The starting design was a helical minibinder of 93 residues, and it had no clearly defined resting place on its target, Death-on-curing protein from Eubacteriales.

Target sequence: MKRISVEQVIKLHDKLVGATGGHTGVRDFKLLESALNNAYATFDGRDLYEALEAKCANICFCMVYNHPFIDGNKRIGLYVMLILLEYNEMKLDFSQDDLVDLGLGIANGTYKQDYIQKWIIDHKV

Starting binder: SSAAAFFAYILGVDLVAYLEVLLSYAEELLDDEEDDDDDDDEFYEVLFRYIYEAAKELKESPDGSRKFREFKELVKDSNPDLFQRIIEKVEAE

Predicted starting complex, target first:
Amino acid sequence: MKRISVEQVIKLHDKLVGATGGHTGVRDFKLLESALNNAYATFDGRDLYEALEAKCANICFCMVYNHPFIDGNKRIGLYVMLILLEYNEMKLDFSQDDLVDLGLGIANGTYKQDYIQKWIIDHKV
Amino acid sequence: SSAAAFFAYILGVDLVAYLEVLLSYAEELLDDEEDDDDDDDEFYEVLFRYIYEAAKELKESPDGSRKFREFKELVKDSNPDLFQRIIEKVEAE
């Protein structure tokens, strides 16, 4: 699977949050590394999250849950997920309402990792 | 893609500011010349597609022809090759 580095995510976050006047910066580097690397974890030599959709959903969820940045964790988590799916040649088709609903559900804690993965599968072309 | 307008809305910025964010990010990534063999044209093309879709949405928005012209003036001296590719593709469609 093609990956995005911690450095690439930090640079993207700086640009996104800087444009809104929010606080840039990493709150906890270890939690950021964990959020981006947990998807690739193995147990007994087997991937904990085997499917691309499972890995990308885990990254999005962990970015929100771990709160690694000062601001914009929900926004960067959703955007990194979509970039990684596209980078790995998965095309999605969704409306603005579909994306709004996903973002709101993640933000208020209603949608967990399993729902995010199902959402990706349900919108796959 | 409808995602461009949604991300601009969530960021609390207009579509021009969103385009500037994406262009600035793409330029920063292109300036990294440490390893040419790891140059990822596929990752750059993902960003290009996002930038292209946001630029197209801007042009098609209310008062979009004026906004798109102002955007072109703002960015014409930044990265001529990248901006010219995007502008030519948007204007061809």
């Amino acid at each position: 699977m093609k990956r995005i580095s911690v450095e690439q995510v930090i640079k993207l976050h700086d640009k996104l949050v800087g444009a809104t006047g929010g606080h840039t910066g990493v709150r906890d580097f270890k939690l950021l590394e964990s959020a981006l690397n947990n998807a690739y974890a193995t147990f007994d030599g087997r991937d904990l999250y085997e499917a691309l959709e499972a890995k990308c959903a885990n990254i999005c969820f962990c970015m929100v849950y771990n709160h690694p940045f000062i601001d914009g964790n929900k926004r960067i988590g959703l955007y990194v997920m979509l970039i990684l799916l596209e980078y790995n040649e998965m095309k999605l088709d969704f409306s603005q309402d579909d994306l709004v609903d996903l973002g709101l559900g993640i933000a208020n804690g209603t949608y967990k990792q399993d729902y995010i993965q199902k959402w990706i599968i349900d919108h796959k072309v | 893609s409808s995602a461009a307008a949604f991300f601009a809305y969530i960021l609390g910025v207009d579509l021009v500011a969103y385009l500037e964010v994406l262009l600035s990010y793409a330029e920063e990534l292109l300036d990294d010349e440490e390893d040419d063999d790891d140059d990822d044209d596929e990752f750059y093309e993902v960003l290009f597609r996002y930038i292209y879709e946001a630029a197209k949405e801007l042009k098609e928005s209310p008062d979009g022809s004026r906004k798109f012209r102002e955007f072109k003036e703002l960015v014409k001296d930044s990265n001529p090759d990248l901006f010219q590719r995007i502008i030519e593709k948007v204007e061809a469609e």

All structures, and the effect of every mutation, were inferred by computation rather than measured.

In round 1, L29->D reduced predicted binding. It put a negative charge in place of a hydrophobic side chain on binder helix 2. Neither version docked reliably, so contacts could not explain the drop.

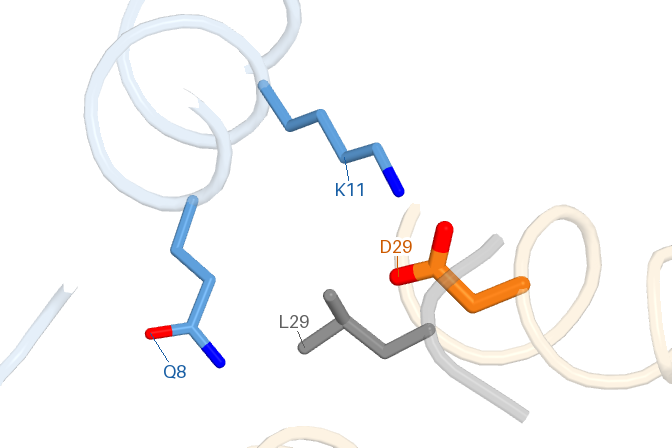
L29->D near target Q8 and K11, with the old side chain gray, the new one orange and target residues blue. Here and below, any dashes link polar atoms that lie close in one sampled model; the text counts only contacts that most of the models share.

Round 2 evaluated E28->K, which hurt modelled binding. Reversing the charge at this neighboring helix 2 position left the binder's placement uncertain.

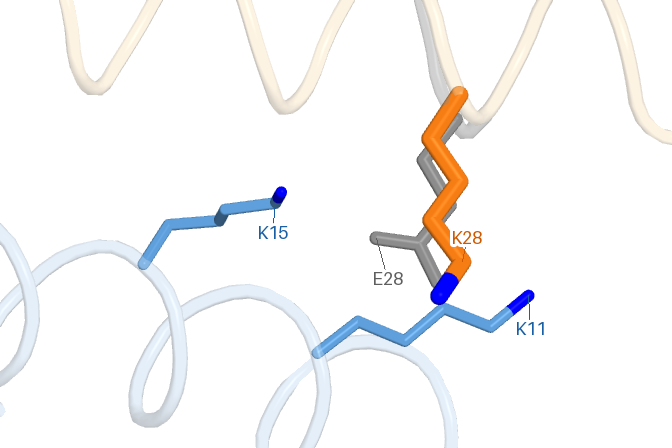
E28->K with target K11 and K15.

Relative to the baseline, still the starting design, F43->M in round 3 lowered expected binding. A flexible chain replaced an aromatic ring on binder helix 3, and no dependable interface emerged.

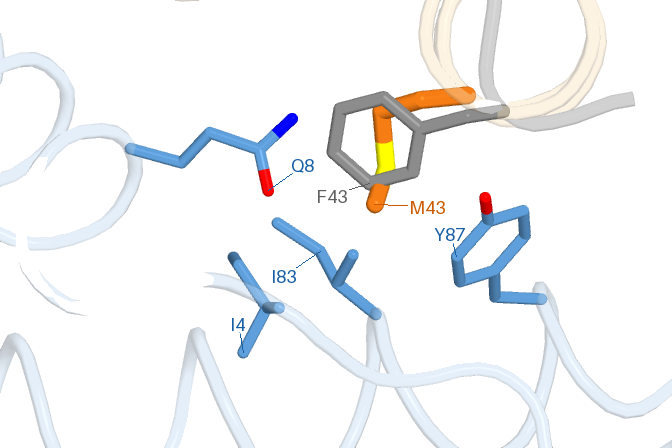
F43->M with target I4, Q8, I83 and Y87.

What F6->L did in round 4 was weaken predicted binding. This helix 1 position stayed hydrophobic but lost its ring, and the pose remained unresolved.

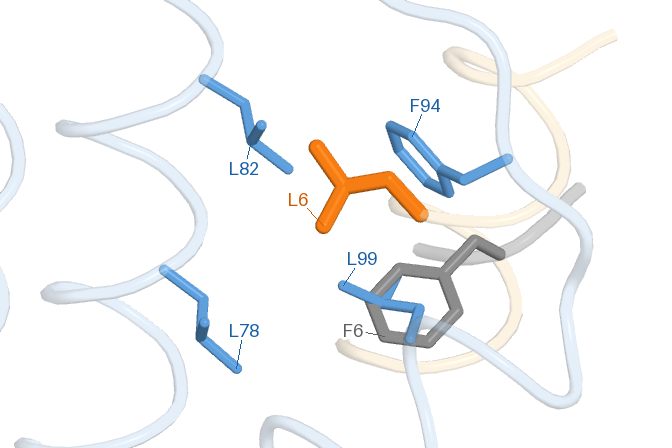
F6->L with target L78, L82, F94 and L99, the old binder laid onto the new pose.

Binding was computed for E28->N in round 5, and it fell. A shorter, neutral amide thus lost to glutamate as lysine had, hinting that the acid was useful, though no trustworthy pose showed why.

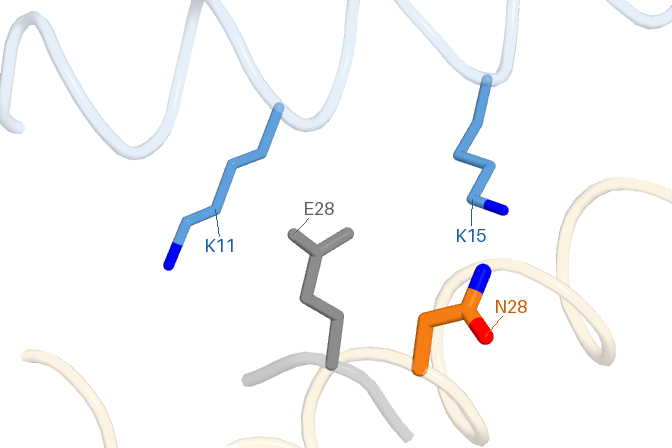
E28->N with target K11 and K15.

The round 6 variant, L11->H, V13->T and D40->V, was predicted to bind less well than the baseline. Binder helix 1 and the following loop became more polar, helix 3 lost a charge, and the design again failed to settle.

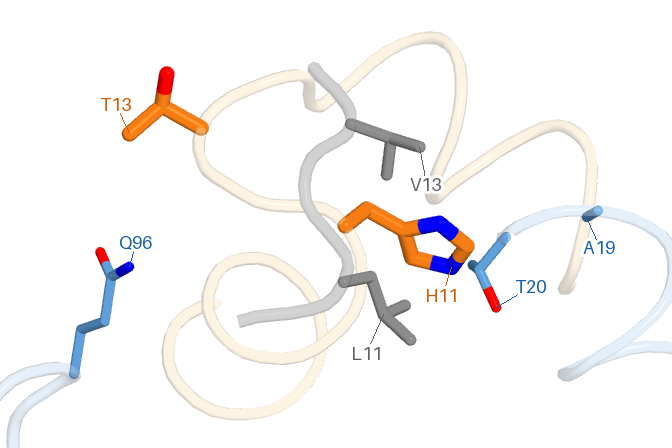
L11->H and V13->T with target A19, T20 and Q96, the old binder laid onto the new pose.

In round 7, A3->R, A5->S, Y50->F and F68->Y together boosted predicted binding greatly, and a definite pose appeared. Binder R3, on helix 1, formed a salt bridge with target E86, while binder F50, on helix 3, lay against target Y79, I83 and E86. Binder S5 and Y68 made no consistent contact. The new charge pair may have oriented the binder, and removing tyrosine's hydroxyl may have made the ring easier to bury, but no mutation was tested alone. All four entered the baseline.

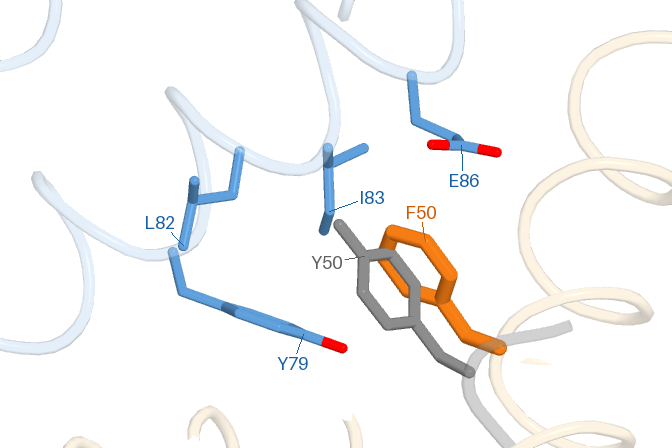
Y50->F with target Y79, L82, I83 and E86.

Round 8 evaluated S2->E, which helped modelled binding and was kept. Neither side chain steadily touched the target from the binder's N-terminal loop, so contacts did not explain the gain. An acid near the start of a helix can stabilize it, which was one possibility.

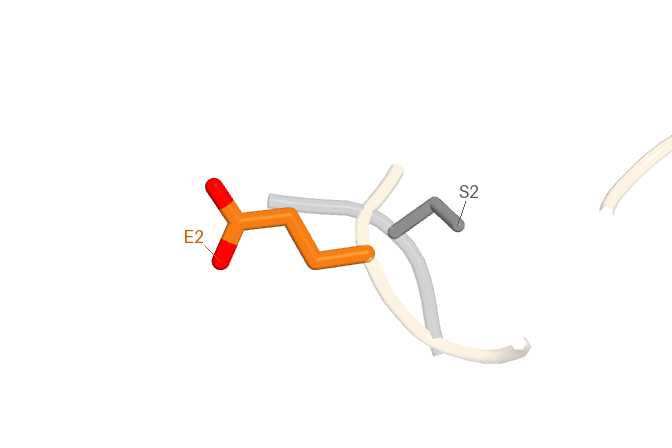
S2->E, with no target residue close enough to draw.

Against this new baseline, Y9->I, Y25->W and F50->V in round 9 cut expected binding sharply, and the pose became unreliable. Binder Y9 had rested on target V100. Binder Y25, on helix 2, had fitted against target Q8, K11 and L12 and hydrogen-bonded to the Q8 backbone. Tryptophan may have been too bulky there, and valine too short to replace the F50 ring.

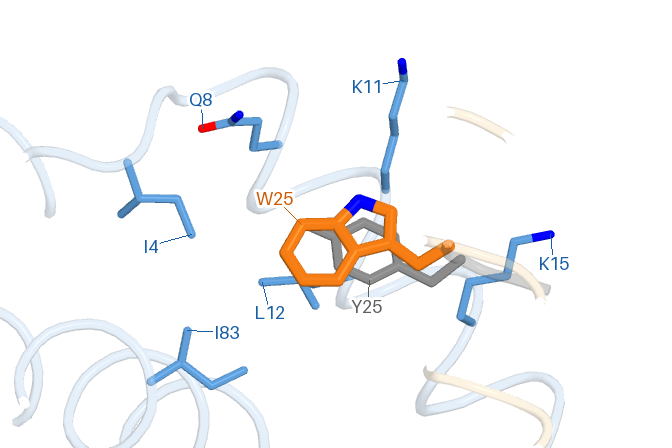
Y25->W with target I4, Q8, K11, L12, K15 and I83.

What F6->A, E20->Q, Y25->M and Y52->F did in round 10 was greatly reduce predicted binding. Binder M25 touched target K11, L12 and K15 but lost the hydrogen bond to Q8. Binder A6 kept target Q96 and gave up F94 and S95, while binder positions 20 and 52 stayed off the interface. Helix 1 gained some packing, but binder E42 lost its salt bridge to target K2, and binder F43 left target I83 and Y87, suggesting that helix 3 had shifted.

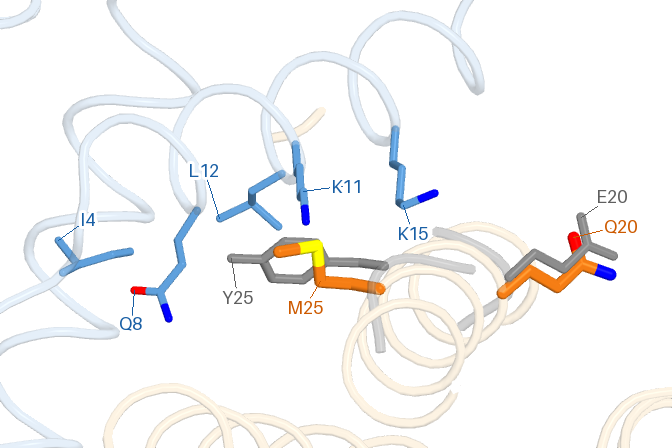
Y25->M and E20->Q with target I4, Q8, K11, L12 and K15.

Binding was modelled for L29->F, E42->A, F43->W and F50->E in round 11, and it suffered badly. Binder E50 lost the packing on target Y79 and brought a negative charge close to target E86, a likely repulsion. Binder A42 could not pair with target K2, and binder W43 no longer met target Y87. Position 29 only grazed the target either way, while binder F7 and L11 lost some packing.

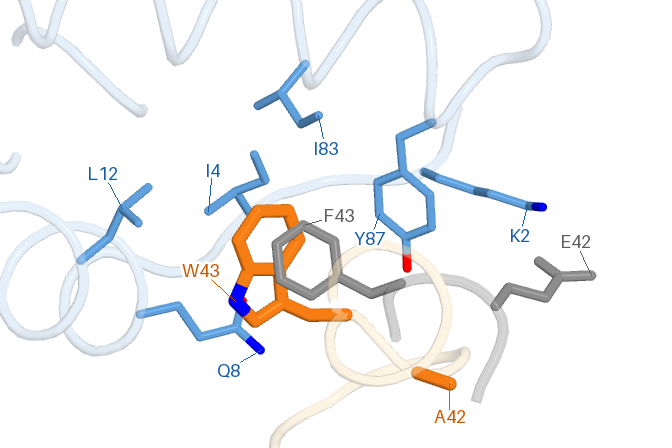
F43->W and E42->A with target K2, I4, Q8, L12, I83 and Y87.

The round 12 variant, I10->G, Y18->W, F43->Y and F50->H, fell far below the baseline in predicted binding. Binder I10 had nestled against target L78 and L99, whereas glycine, which also tends to loosen helices, hardly reached the surface. Binder W18 lost the hydrogen bond to target Y79, and the binder's L11 backbone lost its bond to target R75. Binder Y43 kept the same partners, and H50 gained hydrogen bonds to target Y79 and E86 while losing I83. Those new polar contacts apparently could not offset the losses.

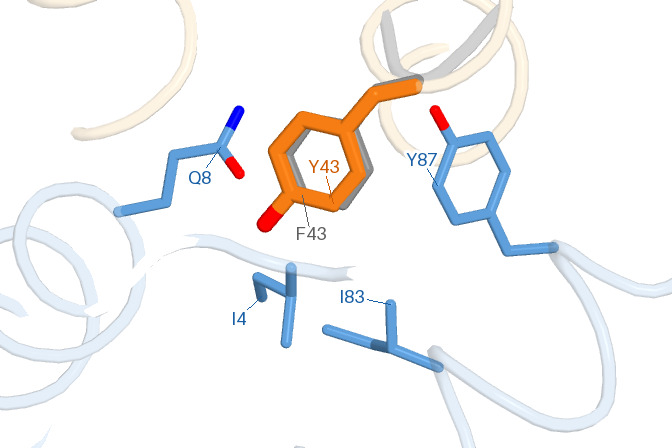
F43->Y with target I4, Q8, I83 and Y87.

In round 13, L11->M, Y25->F, E28->G and D39->S severely weakened computed binding and left no settled pose. Binder L11 had contacted target L16, R75 and Y79, and binder D39 had made a backbone hydrogen bond with target Y87. The clearest chemical losses were the binder's Y25 hydroxyl and the E28 acid that had paired with target K15, though their separate costs were unknown.

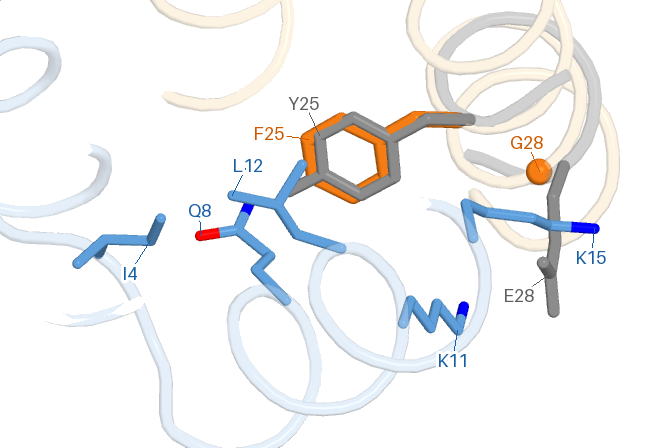
Y25->F and E28->G with target I4, Q8, K11, L12 and K15.

Round 14 evaluated F6->A alone, which neither helped nor hurt predicted binding appreciably, so the baseline stood. Contacts with target F94 and S95 went again, and binder Y9 picked up target Q96. The ring seemed dispensable, implying that round 10's decline involved its other mutations, plausibly Y25->M.

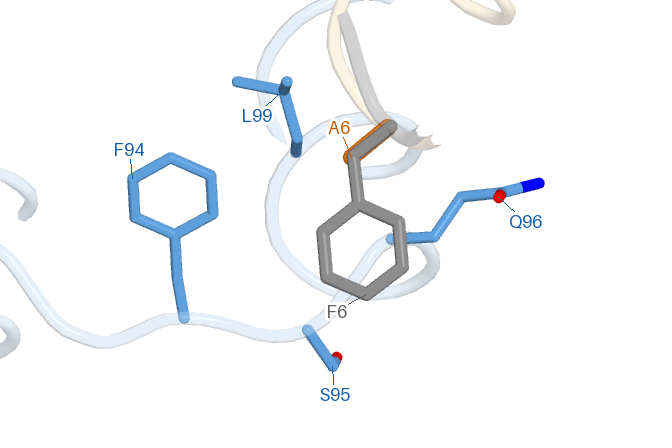
F6->A with target F94, S95, Q96 and L99.

Relative to the baseline, R3->D, L22->V and E28->Y in round 15 lowered expected binding steeply, and the docking became uncertain. The mutations removed the binder's salt bridges from R3 to target E86 and from E28 to target K15, and shortened a side chain that had leaned on target Y79. Aspartate may also have repelled target E86.

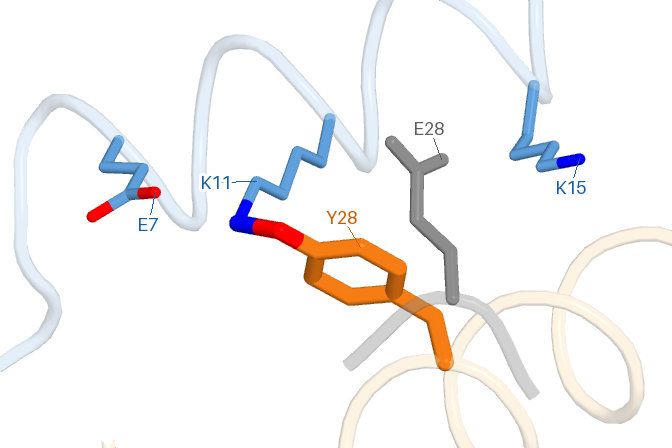
E28->Y with target E7, K11 and K15.

What F6->A, V13->L and D31->E did in round 16 was improve predicted binding, and all three were kept. In the binder loop after helix 1, valine had only brushed target T20, whereas the longer leucine sat against both A19 and T20. Binder Y9 gained target Q96, and binder I10 gained target V100. Since A6 alone had been neutral and binder E31 made no lasting contact, L13 was the likeliest contributor, although it was never isolated.

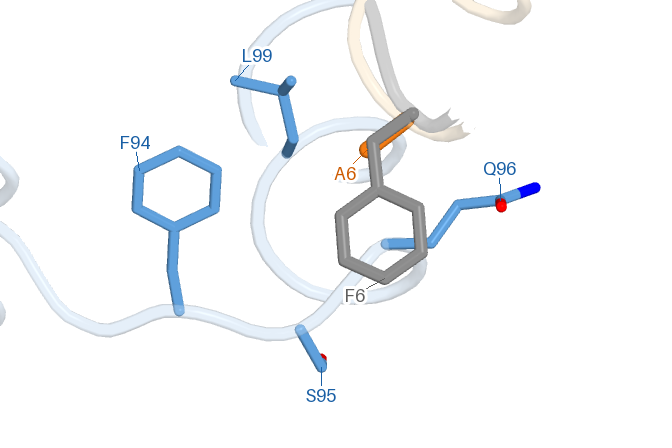
F6->A with target F94, S95, Q96 and L99.

Binding was computed for Y9->K in round 17 and was essentially unchanged, so the mutation was not adopted. Lysine kept the contact with target V100 and lost Q96, suggesting that this helix 1 position did not require a ring.

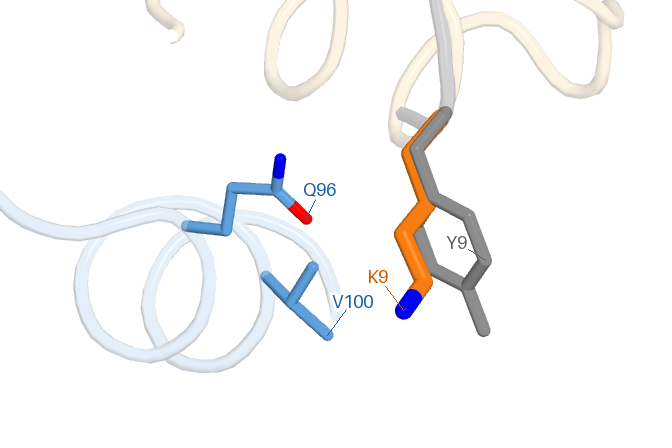
Y9->K with target Q96 and V100.

The best design was that of round 16, with far better predicted binding than the start and a well-defined interface. It carried S2->E, A3->R, A5->S, F6->A, V13->L, D31->E, Y50->F and F68->Y.

Final binder: SERASAFAYILGLDLVAYLEVLLSYAEELLEDEEDDDDDDDEFYEVLFRFIYEAAKELKESPDGSRKYREFKELVKDSNPDLFQRIIEKVEAE

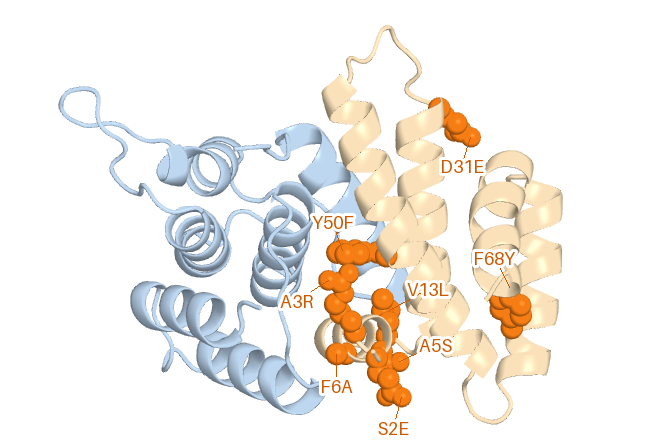
The final complex, with the target pale blue, the binder pale orange and side chains that differ from the start as orange spheres.

The predictions favored a hydrophobic center spread over three binder helices. Binder F7, I10 and L11 covered the target surface around L78, Y79, L82 and L99, with L13 reaching target A19 and T20. Phenylalanines suited binder positions 43 and 50, both against target I83. Tyrosines suited binder positions 18 and 25, where they combined packing with hydrogen bonds to target Y79 and the Q8 backbone. Around this center, the models favored complementary charges: binder R3 and R49 for target E86, and binder E28, D32 and E42 for target K15, K11 and K2, respectively.

Binder position 6 tolerated alanine, and position 9 lysine. The predictions disfavored designs with acids facing target E86, glycine at binder position 10, small or polar residues at 50, or replacements for Y25 or E28. Most of those warnings came from grouped mutations, so they applied more firmly to the combinations than to any single residue.